# Substitutions in a nanobody against zebrafish NUDT18

The target was the 8-oxo-dGDP phosphatase NUDT18 from Danio rerio: MDSQSSILEENLEKILRGEGLEFDSVAEQVDPVTLRKNVCYIVGAVIFNSKEEVLMVQEAKRECYGRWYLPAGRMEECESILEALQREVREEAGIDCQPITLLLVQEQGPRWVRFIFLAEETGGSLKTTAEADDESLQAHWWDRKSPLPLRAHDILSLIDAGLKYRRNPWFPVTQPVDFPCHVVCQRLFLTFISSRADADDRLWLLMSNNNTSHHPRLPIVVSFRTYISKAVSKLIEDCMPSSYISVHIRGILGVQHNGRIPGKTDGICFNTLVLLENTEEGAEIGSPPSLETDCYRWQEVTNQGLKAKIIERIKDGSVLPFQSL

The starting nanobody, numbered sequentially along its chain, was: QVQLQESGGGLVQAGGSLRLSCTTSGFTFSYYAFSWFRQAPGEEREFVGAISGSGGYTDYADSVKGRFTISRDNAKNTFYLQMNSLKTEDTAVYYCAKDIFGYSFGLTDSYFDYWGQGTQVTVSS

In silico complex, binder last:
């Protein structure tokens, strides 16, 4: 095992911990995305007080005037996802907050992404009707039981996700990390597990054969006109077209974004956990699917500590879910 | 073919007990979390509880906490719902569901890729 394998193992540990890696290059003909021109990012917050009441804002917009919703809004140029969250909560509710974790990533086509956070109040004071403006009319703590005219009922499941996290936190927490990215893409932590009755599981990762950094790297797929799952399925169809496999995107291990240079760093990289299953009944389980390209290879994870962490993450670890609307 | 099959439903008197089973096939059982849901007539489907792949983590709806217990037997590819101290409001069709994301916290149908057909539980007074 040389120094390149040791670097790979360190990078895999960083991804499992929710840390970022330097963004790898993608094909040069893929144009950068630009916030508010061809992508729209939304942040939303679930915040509870000590009575488990949830922070709500009363909408000022004509279409939903007087209706209630979570603090939420569009990201602006040159801000990070966390800065956008803190700004929106302050503007709409008067509350300062500290993000705890992402609860959910939602997507509607490849150009609309919403980040839902659990956060905690750290200061400020509730916006009153005397402070009403174009952002919101006021803010209140809602007991989740009293009648309240909601703008939309989609937030009820988001509030429940926040409550579930508080009862059963996962670790590591999932927060966006400060790394620039020019496209919306996924770095794939793509696994195949070979199970035998009387032996330890064997674990394989799909690795890129691109040797630009002198060590193995995880594959990157660009999320073009499709949802997260379809971009992954395209890679599988291209490199494993004859295999009896099903693709299970288990969730998001991490989110990388910077946003500092409009039109150049407005992209997002999702570090995505993927599990392949053999779908043919009675099939041999000993080896990963054959690859019909030399762009990728299977790398067995022989480090027992790392293998155990990955398998435990698949069996019992929570990963950030995503929802395609 | 991925399949989930509930069994063990039936009629029981209030205060009684019942154990539901969900037998699975077509995937590696131990890699996935599972949930129980229920649906009473005229109502929306409701989360009952969930169990992680190894069984080390469980969660329950407030309405059943302390009365219901989820467990799993990875050797039999089966997970269970033990229902004790049953109430008439527990009357519903009970469904088992395979979690896409491990230990789901969103509680919506879109977090589950496969569902059983359902089994009726009726609690009489």
């Amino acid at each position: 095992m040389d120094s390149q394998s040791s670097i790979l193992e360190e990078n895999l540990e960083k991804i499992l911990r929710g840390e970022g890696l330097e963004f790898d290059s993608v094909a040069e003909q893929v144009d950068p995305v630009t916030l508010r021109k061809n992508v729209c990012y939304i942040v939303g917050a679930v915040i509870f007080n000590s009575k488990e009441e949830v922070l709500m804002v009363q909408e000022a917009k004509r279409e939903c005037y007087g209706r209630w919703y979570l603090p939420a809004g569009r990201m602006e140029e040159c801000e990070s996802i966390l800065e956008a969250l803190q700004r929106e909560v302050r503007e709409e509710a008067g509350i300062d907050c500290q993000p705890i974790t992402l609860l959910l990533v939602q997507e509607q086509g490849p150009r609309w992404v919403r980040f839902i956070f659990l956060a905690e109040e750290t200061g400020g004071s509730l916006k009153t009707t005397a402070e009403a403006d174009d952002e919101s009319l006021q803010a209140h703590w809602w007991d989740r039981k009293s009648p309240l005219p909601l703008r939309a009922h989609d937030i009820l499941s988001l509030i429940d996700a926040g409550l579930k996290y508080r009862r059963n936190p996962w670790f590591p927490v999932t927060q966006p990390v400060d790394f620039p990215c020019h496209v919306v893409c996924q770095r794939l932590f793509l696994t195949f597990i070979s199970s035998r009755a009387d032996a330890d599981d064997r674990l394989w990762l799909l690795m890129s054969n691109n040797n630009t950094s002198h060590h193995p790297r995880l594959p990157i797929v660009v999320s073009f006109r499709t949802y997260i799952s379809k971009a992954v399925s395209k890679l599988i169809e291209d490199c494993m077209p004859s295999s009896y496999i099903s693709v299970h995107i288990r969730g998001i291990l991490g989110v990388q974004h910077n946003g500092r240079i409009p039109g150049k760093t407005d992209g997002i990289c999702f570090n995505t956990l993927v599990l392949l299953e053999n779908t043919e009944e009675g099939a041999e389980i000993g080896s990963p699917p054959s690859l019909e390209t030399d762009c990728y290879r299977w790398q067995e994870v022989t480090n027992q500590g790392l293998k155990a962490k990955i398998i435990e993450r698949i069996k019992d670890g929570s990963v950030l879910p995503f929802q395609s609307l | 073919q991925v399949q989930l099959q509930e069994s063990g439903g039936g009629l029981v008197q209030a205060g009684g007990s019942l154990r539901l089973s969900c037998t699975t096939s077509g995937f590696t059982f131990s890699y996935y979390a599972f949930s129980w849901f229920r649906q009473a007539p005229g109502e929306e489907r409701e989360f009952v509880g969930a169990i992680s792949g190894s069984g080390g983590y469980t969660d329950y709806a407030d309405s059943v906490k302390g009365r219901f217990t989820i467990s799993r037997d990875n050797a039999k590819n089966t997970f269970y719902l033990q229902m004790n101290s049953l109430k008439t409001e527990d009357t519903a069709v009970y469904y088992c569901a395979k979690d896409i994301f491990g230990y789901s916290f969103g509680l919506t149908d879109s977090y589950f890729d496969y569902w059983g057909q359902g089994t009726q539980v009726t609690v009489s007074s």

Every structure and binding outcome here came from prediction, with nothing measured experimentally.

1. The first mutant changed F to Y at position 105 and S to A at position 110, both in the binder's CDR3 loop. F105 had rested against target K164, and S110 had hydrogen-bonded to target Q323. Predicted affinity was about the same, so the starting design remained the running best. Y105 added a backbone hydrogen bond to K164 and reached target N168, while A110, lacking a hydroxyl, only grazed Q323. A gain and a loss may have cancelled.

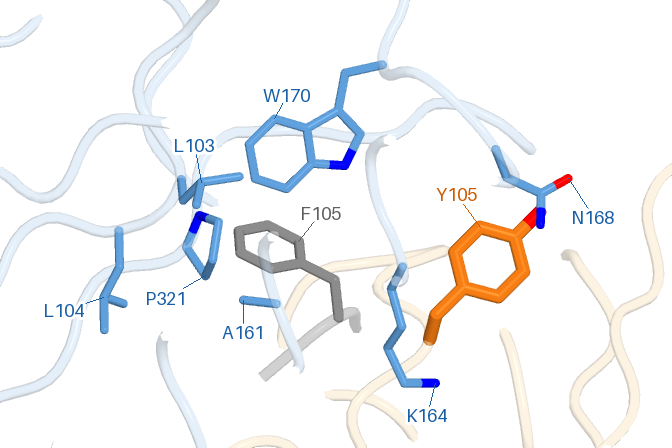
F to Y at position 105 near target K164 and N168, with the old side chain gray, the new one orange and target residues blue. Here and below, any dashes link polar atoms that lie close in one sampled model; the text counts only contacts that most of the models share.

2. F to Y at position 105 was next paired with L to Y at position 107. Both original side chains had leaned on target K164. The modelled interaction was essentially unchanged, and the pair was dropped. Y105 lay against target L103, A161, Y165 and W170, while Y107 stayed on K164. Touching more residues apparently brought no net benefit.

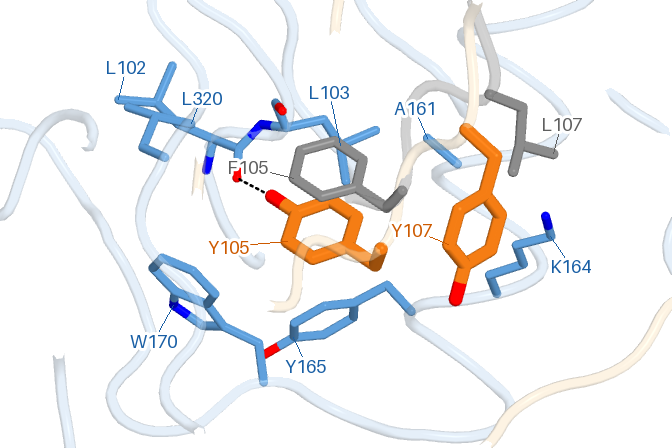
F to Y at position 105 and L to Y at position 107, with target L103, A161, K164, Y165 and W170.

3. This mutant combined F to Y at position 105 with G to P at position 106. F105 had touched target K164, whereas G106 had no stable partner. Predicted affinity stayed level with the running best, which was retained. Y105 contacted target K164 and W170, and P106 also found no partner. Proline restricts the backbone, which the loop seemed to tolerate here.

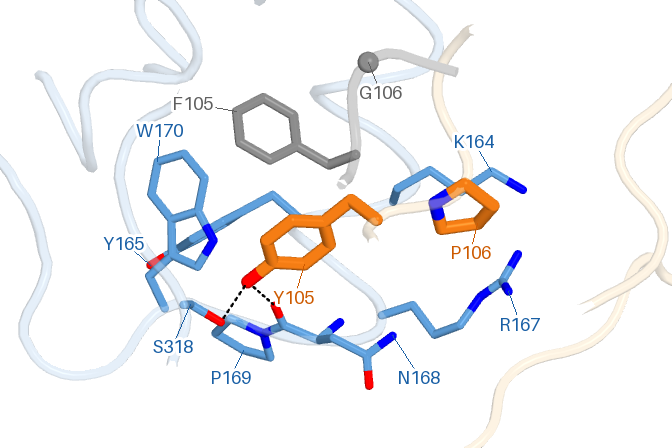
F to Y at position 105 and G to P at position 106, near target K164 and W170.

4. Y to H at position 57, in CDR2, accompanied F to Y at position 105. The old rings had rested on target D316 and K164, respectively. The modelled interaction got slightly stronger, and this mutant became the running best. H57 remained on D316, and Y105 touched target K164 and W170. Elsewhere, backbone hydrogen bonds from binder G53 to target D316 and from binder I100 to target R250 disappeared. These contacts did not clearly explain the gain, and neither substitution could be credited alone.

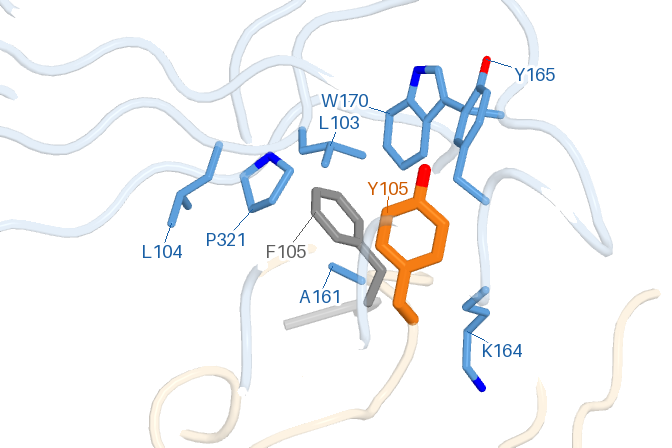
F to Y at position 105, beside target K164, Y165 and W170.

5. The reversal H to Y at position 57 came with Y to F at position 111, in CDR3. H57 had contacted target D316, and Y111 target P321. There was no appreciable shift in predicted affinity, and neither substitution was kept. Y57 still met D316, while F111 lay against target L104 and P321. Those nonpolar neighbours probably had little use for the tyrosine hydroxyl.

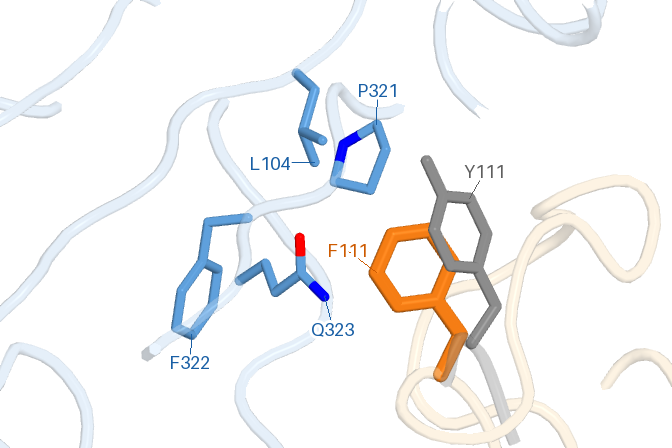
Y to F at position 111, with target L104, P321, F322 and Q323.

6. H to Y at position 57 was then joined by Y to W at position 111, replacing the same rings on target D316 and P321. Predicted affinity was lower, so the running best stood. Y57 touched D316, and W111 touched target L104 and P321, just as F111 had. Only position 111 differed from the previous mutant, suggesting that the bulkier indole fitted less comfortably despite having the same partners.

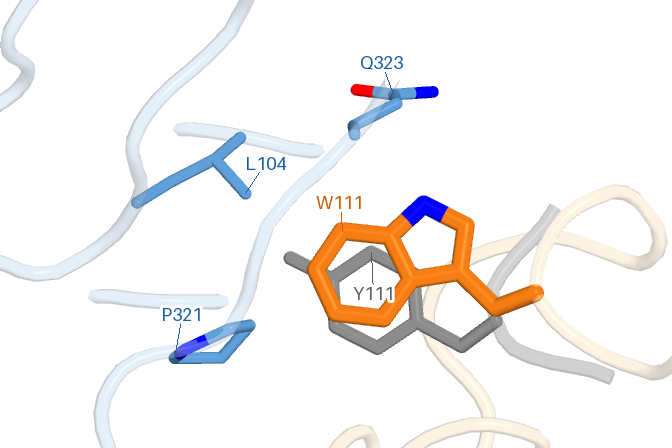
Y to W at position 111, with target L104, P321 and Q323.

7. Three substitutions came together: H to Y at position 57, D to E at position 109 and S to E at position 110. H57 had rested on target D316, D109 had no lasting contact, and S110 had only brushed target Q323. The modelled interaction held about steady, leaving the running best in place. Y57 kept the D316 contact, E109 remained unengaged, and E110 hydrogen-bonded to Q323. That bond may have merely repaid the cost of displacing water.

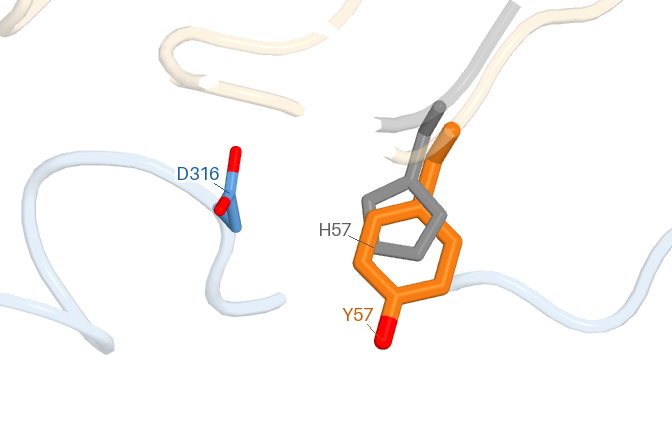
H to Y at position 57, beside target D316.

8. This mutant carried H to Y at position 57 and D to P at position 109. Of the old residues, only H57 had a consistent partner, target D316. Predicted affinity was far lower, and the mutant was discarded. Y57 shifted to target N168, P109 made no stable contact, and binder Y111 lost its hold on target P321. Since Y57 had been tolerated in other combinations, distortion of CDR3 by proline was the likelier cause, though it was not tested alone.

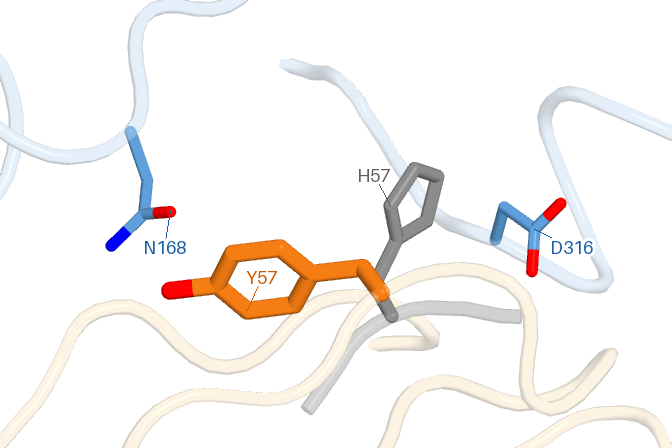
H to Y at position 57, with target N168 and D316.

9. A single substitution changed F to Y at position 101, in CDR3, where the ring had lain against target P321 and F322. The modelled interaction got stronger, and Y101 joined H57 and Y105 in the running best. Y101 stayed on P321, hydrogen-bonded to the F322 backbone, and made backbone hydrogen bonds with target S318 and V319. The added hydroxyl plausibly anchored the ring, helping the loop align with the target strand.

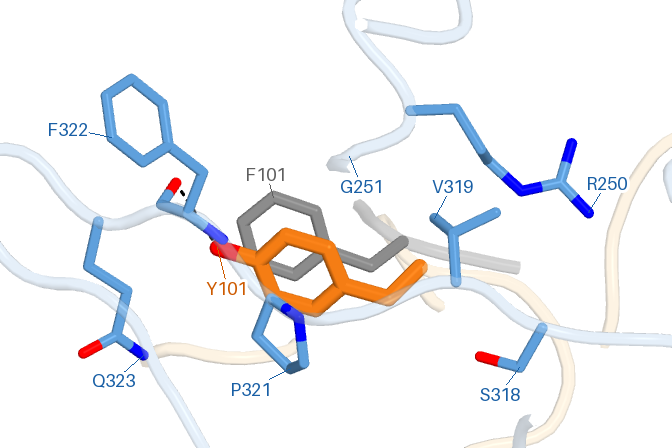
F to Y at position 101, among target S318, V319, P321 and F322.

10. The next mutant combined H to Y at position 57, D to E at position 59 and Y to F at position 101. H57 had touched target D316, D59 in CDR2 had no regular partner, and Y101 had engaged target S318, V319, P321 and F322. Predicted affinity was probably lower, and nothing was carried forward. Y57 stayed on D316, and E59 scarcely reached target N168. F101 contacted target R250, G251, P321 and F322 and kept the V319 backbone bond, but lost the hydrogen bonds to S318 and F322, a possible reason for a decline.

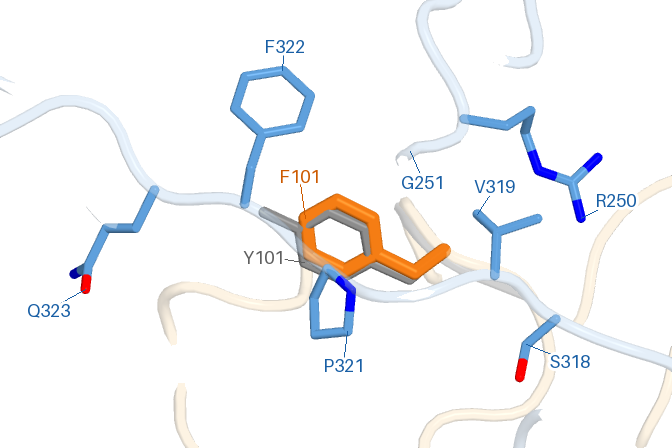
Y to F at position 101, with target R250, G251, V319, P321 and F322.

11. H to Y at position 57 and Y to F at position 101 were tried with Y to F at position 103. H57 had met target D316, Y101 had bonded along target S318 to F322, and Y103 had paired backbones with target G317. The modelled interaction probably got weaker, so the running best was retained. Y57 kept its partner, F103 made a backbone bond to target S318, and binder Y31 gained a hydrogen bond to target S195. F101 touched target P321 and F322 without hydrogen bonding. This again fitted a preference for Y101, although the effects could not be separated.

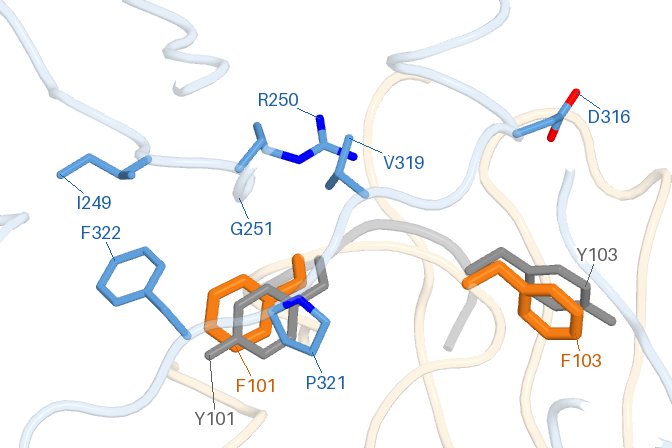
Y to F at positions 101 and 103, near target R250, V319, P321 and F322.

12. S to L at position 104 accompanied H to Y at position 57 and Y to F at position 101. S104 had grazed target W170, H57 had rested on target D316, and Y101 had gripped the target strand around P321. A far lower predicted affinity left the running best unchanged. The binder could not be placed reliably, so no contacts could explain the result. The other two substitutions had appeared in milder outcomes, hinting that leucine was too bulky or too nonpolar for this site.

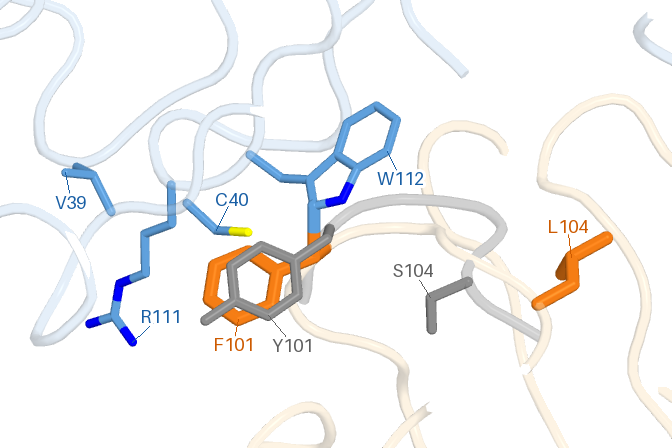
Y to F at position 101 and S to L at position 104, with the old binder superimposed on the new pose near target V39, C40, R111 and W112.

13. This mutant changed only K to R at position 98, at the base of CDR3, where lysine had made glancing contact with target H248. Predicted affinity was higher, and R98 entered the running best. Arginine itself still hardly touched H248, but binder Y32 now packed against that histidine, and binder I100 made a backbone hydrogen bond to it. The benefit therefore seemed indirect, perhaps because the broad guanidinium group helped position the neighbouring loops.

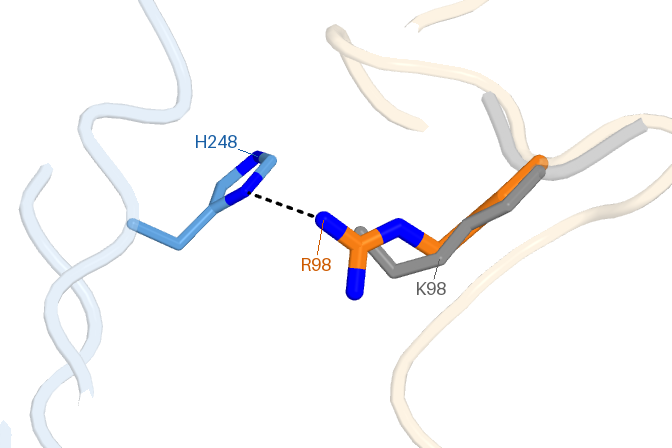
K to R at position 98, near target H248.

14. S to E at position 110 was tested alone, replacing a serine in marginal contact with target Q323. The modelled interaction was about as strong as before, and serine was retained. E110 packed against Q323, while binder Y32 and H57 gained contacts with target L275 and W170, respectively. Binder K65 also approached target R167, and repulsion between these positive charges may have offset the added packing.

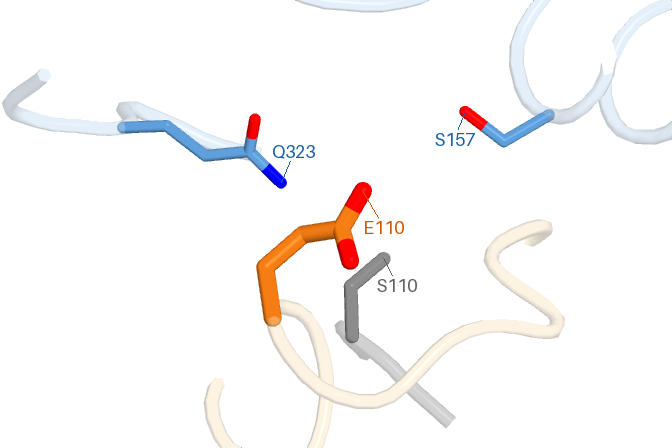
S to E at position 110, with target S157 and Q323.

The best design overall was mutant 13, with a predicted affinity far higher than that of the starting nanobody. It carried Y to H at position 57, K to R at position 98, F to Y at position 101 and F to Y at position 105.

Its sequence was: QVQLQESGGGLVQAGGSLRLSCTTSGFTFSYYAFSWFRQAPGEEREFVGAISGSGGHTDYADSVKGRFTISRDNAKNTFYLQMNSLKTEDTAVYYCARDIYGYSYGLTDSYFDYWGQGTQVTVSS

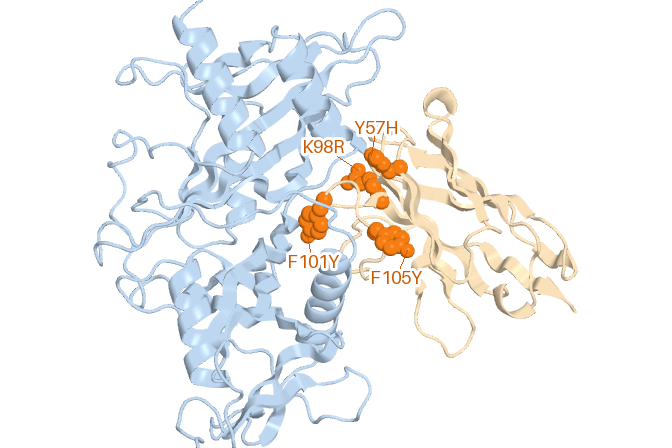
The whole final complex, with the target pale blue, the binder pale orange and side chains that differ from the start as orange spheres.

The predictions favored a binder that engaged the target from I314 to P321, largely through backbone hydrogen bonds and aromatic packing. In CDR3, binder Y101 and Y103 paired backbones with target V319 and G317, while binder Y101 and Y111 covered target P321. In CDR2, the small residues S52, G53 and S54 bonded to target K315 and D316. In CDR1, T28 bonded to target E277, Y31 lay against target I193, I314 and K315, and Y32 met target H248. These six CDR1 and CDR2 residues were never varied, so their preferences remained untested.

The clearest predicted preferences were for tyrosine at binder position 101, offering both a ring and a hydroxyl, and arginine at position 98, apparently supporting the contacts around target H248. Position 111 accepted tyrosine or phenylalanine, position 110 tolerated several side chains, and H57 with Y105 helped slightly as a pair. The predictions disfavored tryptophan at position 111 and, much more strongly, the combinations containing proline at position 109 or leucine at position 104.